Predicted effects of edits in a minibinder against recombination endonuclease VII

The target was recombination endonuclease VII from Streptomyces, in a sequence that may be one domain of the protein.

Target sequence: MTRSPLYWRGLRVPWIAPWSAEATGKPPIVPRRRVGPGIGYQDEHHTDRRDDVLWIRVPLTPGRGTPHFAGVHALRQRQAMDRDLCQVCGRLAVGDRPDGRVLFLMHSASGRPVSEGELTAAPPVHEACAREAVLECPHLRRGWTAALVKHTPAWGVAGILYQPRTLRPRPTSSADSDGLDLVSYEDDVRLRWVLAARMVVALHGVEEVDVASFAGSAAPAGSRPPAS

Starting binder sequence: SLIDEAIDAVDEEIEKDPEMKKDLEHIKKMLEEVKKESEEEGNEAVVNQMLADILGYLLDIGEHYAKSRGESKSIERLMKYIRKLLEQ

A model of the two together, with the target as the first chain:
């Protein structure tokens, strides 16, 4: 199934990017009553949770308003991480390489190489889609880093932590989390109080790549060494 | 139309399985938005993206109920409609 791209003023809008009409309405957070302590929605349905973690609600109104190229649509990001979908085109981004490795692409002002075990909320990407994105996307062309990766174990979520006593959001404690707190799936207590906006994976078996040099079906590692 | 048939199928599955009502009402609401978008010329890419998002939600619902009740013929039927709509 091919997903047709959306354009805004001649620029391809990555599938993962939200449009301004897709802003969260911030429905009231209520105490979770039936299954123990934590947060919930009053009219909660099962798609509000993934792995028993409550997720932010965002509208699905692509193409309405203006695209936020630096943003991430929370529910498309969740689908991409769950089902290995390309952040740019929304199609399956695994199974194309004989070595089973998967390409990851993320914004980086410095271009610092991806570290072994680094956490990311950036979904996988096709090689051709990555090349297009670093050349054309207003956000990614200002700085990016990319790697081929062997393993991407689930780590946790990035989201808004709520205080158990007041049921109010806790101010984020980290500037490098895009205003979101990182909560590991091993932290059973905090998982009950986080409103997730992104899935987070760890990147293992990392090899730095120069995405701008890809042409169609990208050459395997060995065509020329990446900068590192 | 095929989108109207899909919406009717959701209503039928809600009647058959009240336990799924909240989840399927959410799917129906999204399909009604797809219908509105499909009535405007030139919205094919928007419609296709919305349908793919809906298919993802149906997969999530299917996984949830599979853990407690086994595979759901209701969810399989609804996914078949979404896949047909994506093929137009």
């Amino acid at each position: 199934m091919t997903r047709s791209p959306l354009y805004w003023r001649g620029l391809r809008v990555p599938w993962i990017a939200p449009w301004s009409a897709e802003a969260t309405g911030k429905p009231p957070i209520v105490p979770r009553r039936r299954v123990g302590p934590g947060i919930g929605y009053q009219d909660e349905h099962h798609t509000d949770r993934r792995d028993d973690v409550l997720w932010i609600r965002v509208p699905l109104t692509p193409g309405r308003g203006t695209p936020h190229f630096a943003g991430v649509h929370a529910l498309r990001q969740r689908q991409a991480m769950d089902r290995d979908l390309c952040q740019v085109c929304g199609r399956l981004a695994v199974g194309d390489r004989p070595d089973g490795r998967v390409l990851f692409l993320m914004h980086s002002a410095s271009g610092r190489p991806v570290s072994e075990g680094e956490l990311t909320a950036a979904p996988p990407v096709h090689e051709a889609c990555a090349r297009e994105a670093v050349l054309e996307c207003p956000h990614l062309r200002r700085g990016w880093t990319a790697a081929l990766v062997k393993h991407t174990p689930a780590w946790g979520v990035a989201g808004i932590l709520y205080q158990p006593r007041t049921l109010r959001p806790r101010p984020t404690s980290s500037a490098d989390s895009d205003g979101l707190d990182l909560v590991s799936y091993e932290d059973d207590v905090r998982l009950r109080w986080v409103l997730a906006a992104r899935m987070v994976v760890a990147l293992h078996g990392v090899e730095e790549v120069d995405v701008a040099s890809f042409a169609g079906s990208a050459a395997p590692a060995g065509s020329r060494p990446p900068a590192s | 139309s095929l989108i109207d048939e899909a919406i009717d199928a959701v209503d039928e599955e809600i009647e058959k399985d009240p336990e799924m009502k909240k989840d399927l009402e959410h799917i129906k609401k999204m399909l009604e938005e797809v219908k509105k978008e499909s009535e405007e010329e030139g919205n094919e890419a928007v419609v296709n993206q919305m349908l793919a998002d809906i298919l993802g939600y149906l997969l999530d619902i299917g996984e949830h109920y599979a853990k407690s009740r086994g595979e759901s013929k209701s969810i399989e039927r609804l996914m078949k409609y979404i896949r047909k709509l994506l093929e137009q």

All structures and all changes in binding reported here were computed, and none was measured.

1. As for His26Phe, on helix 2 of the binder, the mutant was predicted to end up binding better than the starting design. His26 had rested against target His45. Phe26 kept that contact and also reached target Thr47. A likely reason is that the less polar aromatic ring was better suited to a contact made without hydrogen bonds. The edit was carried forward, and this mutant became the running best.

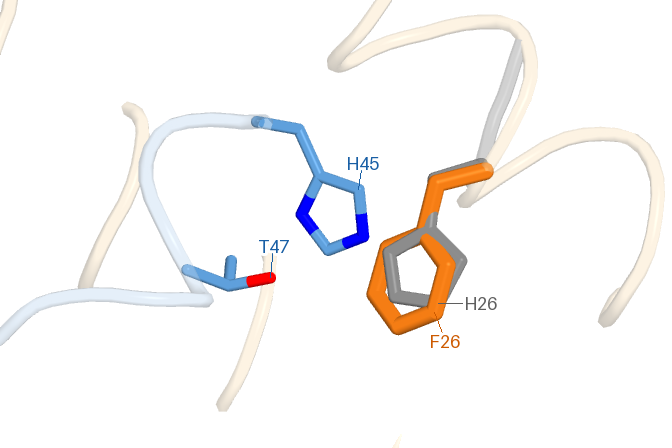
Close-up of His26Phe with target residues His45 and Thr47; the old side chain is gray, the new one orange and the target's residues blue. Each close-up shows one of several predicted models, with close polar atoms joined by dashes; the discussion ignores those that don't recur across predictions.

2. With Val46Pro introduced on helix 3 of the binder, the predicted verdict for binding was no change. Val46 had touched target Pro62, whereas Pro46 touched target Leu6 instead. Nearby, binder Met50 lost its contact with target Leu60. One small nonpolar contact had largely replaced another, which may be why the edit made so little difference. It was not carried forward.

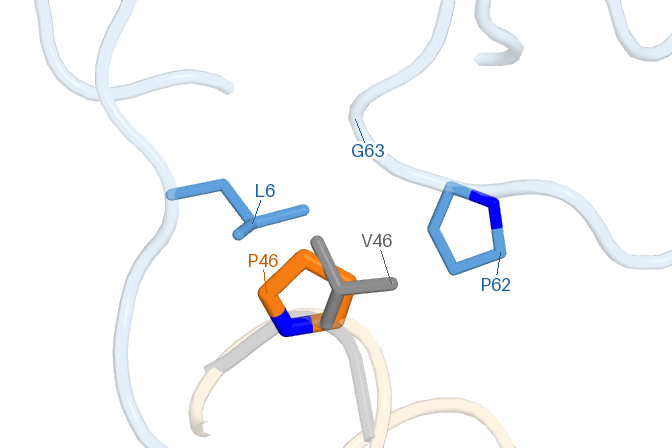
Close-up of Val46Pro with target residues Leu6, Pro62 and Gly63.

3. Glu63Lys, placed in the running best on helix 3, was predicted to shift binding to the target unfavorably. Glu63 had formed salt bridges with target Arg50 and Arg83. Lys63 formed neither and left its positive charge close to that of Arg50. Binder Asp60 also lost its salt bridge with Arg83. The probable cause is charge: this part of the target is rich in arginine, which attracts an acid and repels a lysine. The running best kept Glu63.

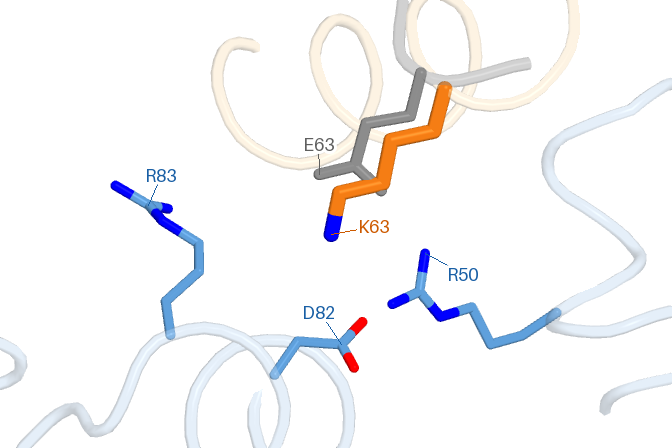
Close-up of Glu63Lys with target residues Arg50, Asp82 and Arg83.

4. Under Asp23Met + Gln49Asn + Ala52Phe + Leu59Glu, the first on helix 2 and the others on helix 3, binding to the target was predicted to be better. Asp23 had hydrogen-bonded to target His46, while Met23 lay against His45 and Thr47. Gln49 had touched target Trp15 and Pro62. Asn49 kept Pro62, added Leu6, and formed hydrogen bonds to Arg3 and to the backbone of Ser4. Ala52 had made no lasting contact, but Phe52 covered target Met1, Thr2 and Arg3. Leu59 had only rested on target Arg83, with which Glu59 formed a salt bridge. Elsewhere, binder Lys22 gained a salt bridge with target Asp43, while Phe26 gave up His45 and Thr47. The new side chains appear to match their surroundings in charge and polarity, but the four edits came together and their shares cannot be separated. All four were carried forward in the new running best.

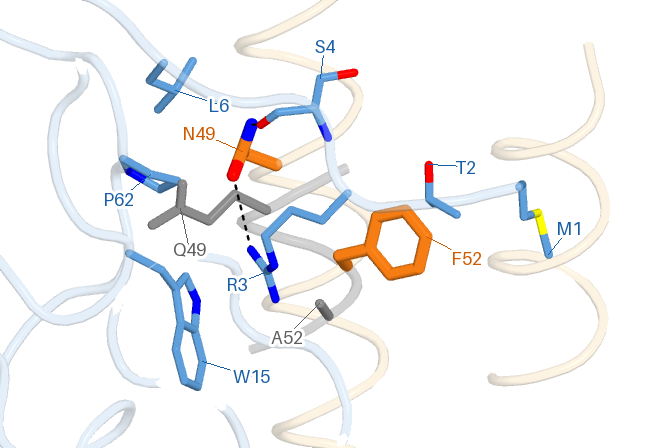
Close-up of Gln49Asn and Ala52Phe with target residues Met1, Thr2, Arg3, Ser4, Leu6, Trp15 and Pro62.

5. As for Glu37Asn + Met50Glu + Tyr65Trp + Arg83Tyr, on helices 2, 3, 3 and 4, the mutant was predicted to end up binding about as well as the running best. Asn37 lost the salt bridge that Glu37 had made with target Arg64, and Tyr83 lost the contact of Arg83 with target Met1. Glu50 still touched Pro62, as Met50 had. Trp65 kept His46 and Thr47 and spread onto Arg49 and Arg50, but no longer hydrogen-bonded to the Arg50 side chain as Tyr65 had. Binder His64 gained hydrogen bonds to Arg50 and Asp82, while Met23 lost His45 and Thr47. These gains and losses may have offset one another. None of the edits was carried forward.

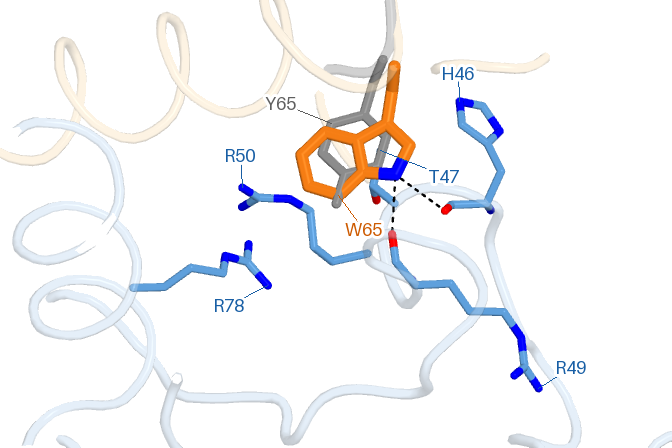
Close-up of Tyr65Trp with target residues His46, Thr47, Arg49, Arg50 and Arg78.

6. With Met23Asn + Asn49Tyr + Met50Leu + Tyr65Trp introduced, the first on helix 2 and the rest on helix 3, the predicted verdict for binding was impairment. Asn23 hydrogen-bonded to target Thr47 but lost the contact of Met23 with His45. Tyr49 reached target Trp15, yet gave up the side-chain hydrogen bonds that Asn49 had made to Arg3 and to the backbone of Ser4. Leu50 touched Pro62 just as Met50 had. Trp65 kept His46 and Thr47 but lost the hydrogen bonds of Tyr65 to Arg50 and to the backbone of Arg49. The lost polar links may explain part of the decline, though no single edit can be blamed. The running best was unchanged.

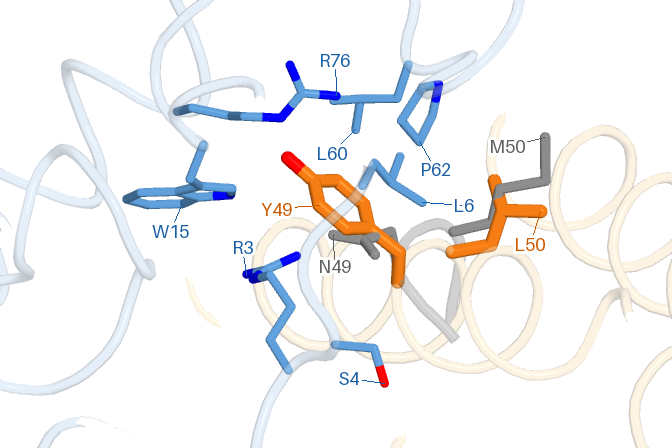
Close-up of Asn49Tyr and Met50Leu with target residues Arg3, Ser4, Leu6, Trp15, Leu60, Pro62 and Arg76.

7. Glu19Asp, placed in the running best on helix 2, was predicted to leave binding to the target where it was. Glu19 had met the target through its own backbone, in a hydrogen bond to His45, and Asp19 kept that bond. Because the contact did not depend on the side chain, and the negative charge was retained, a shorter acid probably mattered little. The edit was not carried forward.

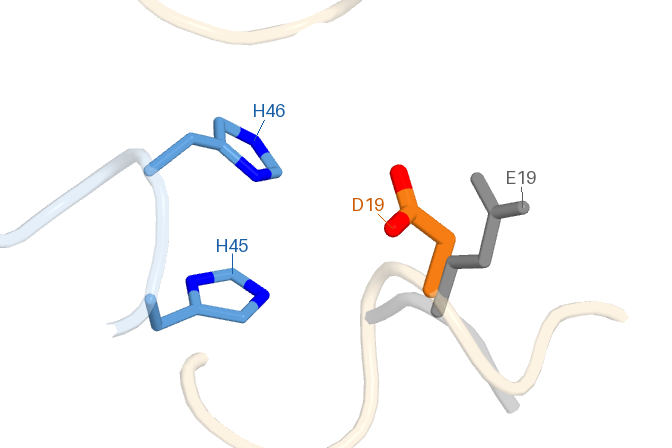
Close-up of Glu19Asp with target residues His45 and His46.

8. Under Ala45Leu + Phe52Tyr + Asp60Phe + Leu86Met, three edits on helix 3 and one on helix 4, binding to the target was predicted to be far worse. In the running best, Ala45 only grazed target Ser4, Pro5 and Leu6, Phe52 covered Met1, Thr2 and Arg3, and Leu86 touched Met1. Asp60 formed salt bridges with target Arg50 and Arg78, although it also lay near the like charge of Asp82. The mutant's complex could not be modelled with confidence, so there are no new contacts to compare. Replacing the acid at 60 with a neutral ring removed a partner for two arginines and may have contributed. All four edits were dropped.

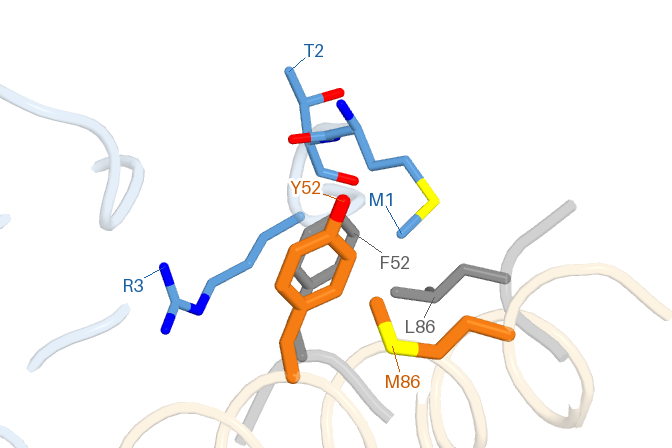
Close-up of Phe52Tyr and Leu86Met with target residues Met1, Thr2 and Arg3.

9. As for Glu33Asn + Asn49Met + Asp53Asn + Leu86Phe, on helices 2, 3, 3 and 4, the mutant was predicted to end up binding far worse than the running best. Glu33 had paired with target Arg64, and Leu86 had touched Met1. Asn49 had held Arg3 and the backbone of Ser4 by hydrogen bonds. Asp53 had formed salt bridges with target Arg3 and Arg76 while resting against Leu60. No reliable placement of this mutant on the target was obtained, so its contacts cannot be read. The edits removed two negative charges facing arginines, a plausible but unproven cause. The running best stood.

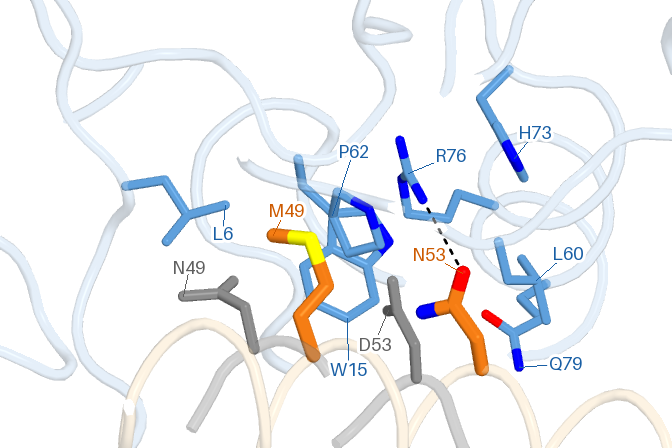
Close-up of Asn49Met and Asp53Asn with target residues Leu6, Trp15, Leu60, Pro62, His73, Arg76 and Gln79.

10. With Met23Asp introduced on helix 2, the predicted verdict for binding was impairment. Met23 had lain against target His45 and Thr47, whereas Asp23 hydrogen-bonded to the side chain and backbone of His46. Binder Lys22 lost its salt bridge with target Asp43, and Glu19 lost its backbone bond to His45. Phe26 regained His45, and Asp60 gained a hydrogen bond to Gln79, but these did not make up the difference. A nonpolar side chain thus seems to suit this spot better than an acid, even one that forms hydrogen bonds. Met23 stayed in the running best.

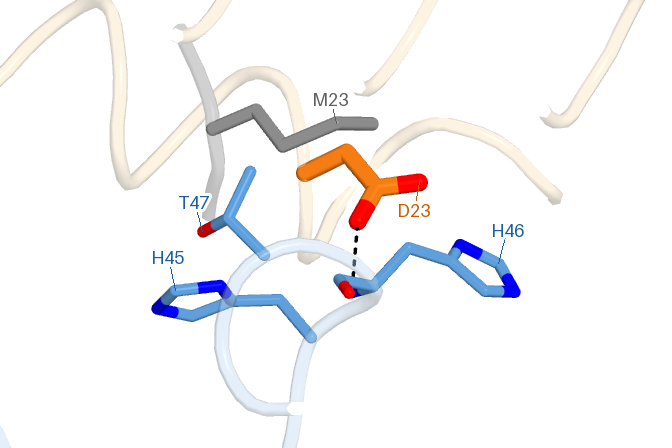
Close-up of Met23Asp with target residues His45, His46 and Thr47.

11. Glu33Asn, placed in the running best on helix 2, was predicted to leave binding to the target where it was. Glu33 had formed a salt bridge with target Arg64, while Asn33 made only slight contact with Thr61 and Arg64. Binder Glu37 also pairs with Arg64 in the running best, which may be why losing one of the two acids cost so little. The edit was not carried forward.

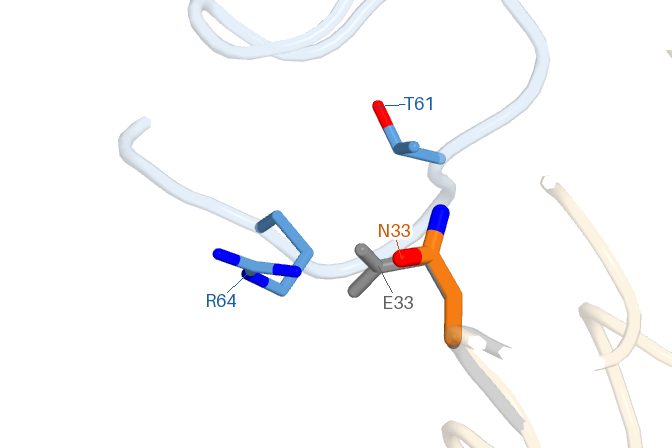
Close-up of Glu33Asn with target residues Thr61 and Arg64.

12. Under Phe52Gln + Glu59Lys + Tyr65Phe + Arg83Asp, three edits on helix 3 and one on helix 4, binding to the target was predicted to be worse. Gln52 hydrogen-bonded to the backbone of target Met1 and kept Arg3, but lost the contact of Phe52 with Thr2. Lys59 still touched target Arg83, without the salt bridge of Glu59. Phe65 kept His46 and Thr47 but lost the hydrogen bonds of Tyr65 to Arg50 and to the backbone of Arg49. Asp83 lost the contact of Arg83 with Met1. Placing a lysine against an arginine is a likely contributor, but the edits cannot be separated. None was carried forward.

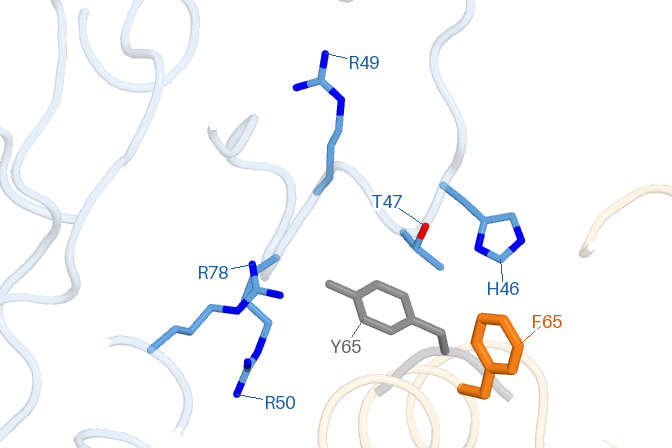
Close-up of Tyr65Phe with target residues His46, Thr47, Arg49, Arg50 and Arg78.

13. As for Ser68Lys, in the loop after helix 3, the mutant was predicted to end up binding about as well as the running best. Neither Ser68 nor Lys68 made a lasting contact with the target. The position seems to lie too far from the target for the added charge to matter much. The edit was not carried forward.

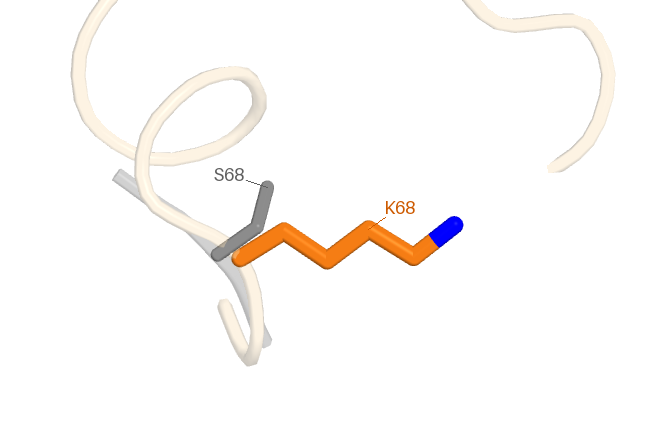
Close-up of Ser68Lys, with no target residue close enough to be drawn.

14. With Phe26Trp + Asn49His + Phe52Leu + Asp53Leu introduced, the first on helix 2 and the others on helix 3, the predicted verdict for binding was severe impairment. Phe26 had rested against target Pro59, Leu60 and Leu75, and Phe52 against Met1, Thr2 and Arg3. Asn49 had hydrogen-bonded to Arg3 and to the backbone of Ser4, and Asp53 had paired with Arg3 and Arg76. The model gave no trustworthy arrangement of this complex, so the new side chains cannot be assessed. Leucine at 53 cannot pair with the arginines, which may be part of the reason. The running best was unchanged.

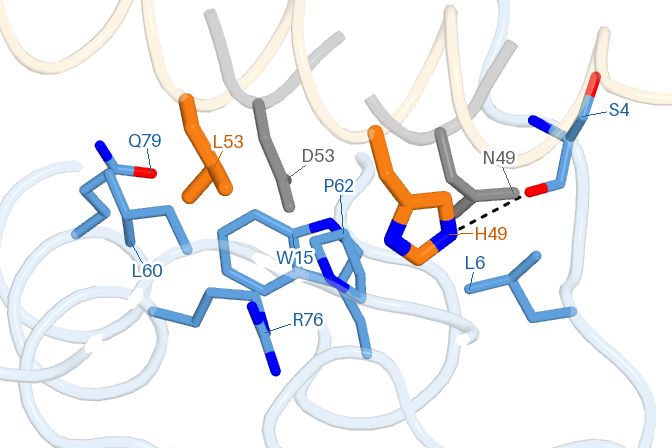
Close-up of Asn49His and Asp53Leu with target residues Ser4, Leu6, Trp15, Leu60, Pro62, Arg76 and Gln79.

15. Glu19Gln + Asn49Leu + His64Ile + Lys67Met, on helix 2, helix 3, helix 3 and the following loop, were predicted, when placed in the running best, to shift binding to the target strongly and unfavorably. Gln19 lost the backbone hydrogen bond of Glu19 to target His45. Leu49 still touched Arg3, Leu6 and Pro62, but every hydrogen bond of Asn49 was gone. Ile64 moved from Arg50 to Thr47, and Met67 lost the contact of Lys67 with His46. Binder Met23 also came away from His45 and Thr47. Leucine's side chain cannot form hydrogen bonds, so the change at 49 may have contributed, but the edits were not tested apart. All were dropped.

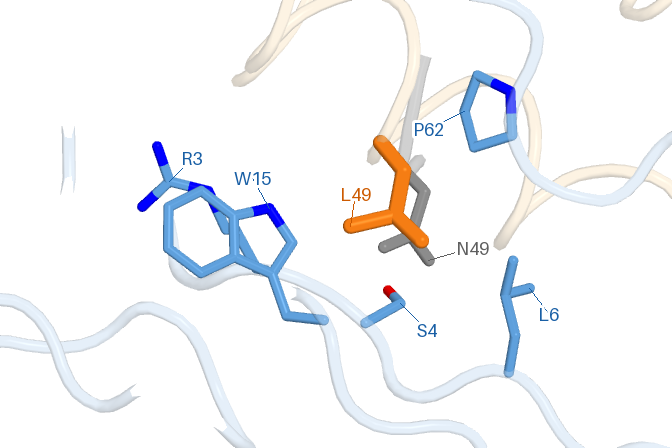
Close-up of Asn49Leu with target residues Arg3, Ser4, Leu6, Trp15 and Pro62.

16. Under Ala45Glu + Phe52Ala + Asp53Pro + Tyr65Phe, all on helix 3, binding to the target was predicted to be far worse. The binder shifted on the target. Glu45 touched Ser4, much as Ala45 had. Ala52 kept Arg3 and met Trp15, but lost the contacts of Phe52 with Met1 and Thr2. Pro53 touched Trp15, Leu60 and Arg76, without the salt bridges of Asp53 to Arg3 and Arg76. Phe65 lost all the contacts of Tyr65, and Lys22 lost its salt bridge with target Asp43. Loss of the charge at 53 is a reasonable partial explanation, though the shift blurs any single cause. The running best was retained.

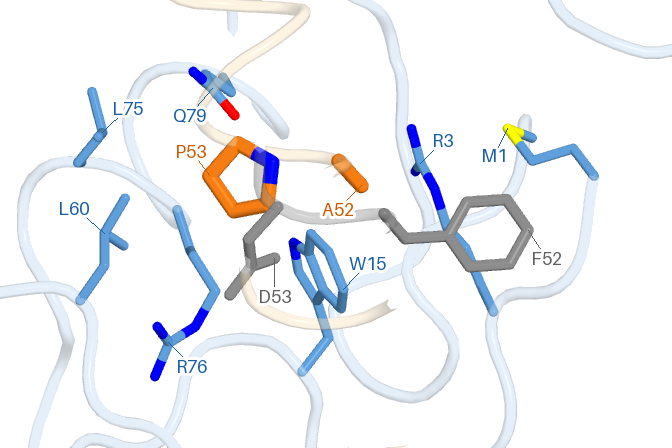
Close-up of Phe52Ala and Asp53Pro with target residues Met1, Arg3, Trp15, Leu60, Leu75, Arg76 and Gln79.

The overall best was therefore the mutant of paragraph 4, which carries His26Phe + Asp23Met + Gln49Asn + Ala52Phe + Leu59Glu. It was predicted to bind far better than the starting design.

Final binder sequence: SLIDEAIDAVDEEIEKDPEMKKMLEFIKKMLEEVKKESEEEGNEAVVNNMLFDILGYLEDIGEHYAKSRGESKSIERLMKYIRKLLEQ

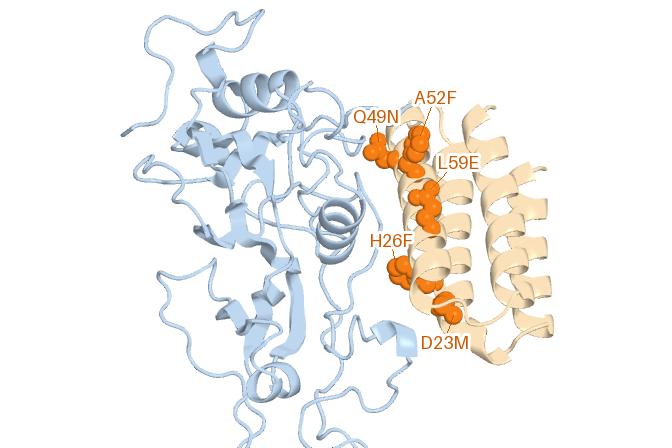
The whole final complex, with the target pale blue, the binder pale orange and the side chains that differ from the start shown as orange spheres.

For this target, the predictions favor a binder that meets the arginines with acids and the nonpolar patches with nonpolar side chains. The clearest evidence comes from edits made alone. Position 63 needs an acid near target Arg50 and Arg83, and lysine should be avoided there. Position 23 favors methionine over aspartate beside His45 and Thr47, and position 26 favors phenylalanine over histidine.

Other lessons rest on grouped edits and are less certain. Asp53, facing Arg3 and Arg76, and Asp60, facing Arg50 and Arg78, are best kept acidic, since every group that replaced either was predicted to be far worse. Asn49 hydrogen-bonds to Arg3 and Ser4, and groups replacing it with tyrosine, methionine, histidine or leucine all did worse. Groups that replaced Phe52, which covers the start of the target chain, also fared worse. Glu59 suits Arg83 by charge, and lysine there appeared only in a weaker group. Tyr65 is a sensible default, because phenylalanine appeared only in weaker groups, while tryptophan appeared in one neutral group and one weaker one.

The predictions leave more freedom at position 33, where asparagine was tolerated, at 19, where aspartate was, at 46, where proline was, and at 68, which lies away from the target.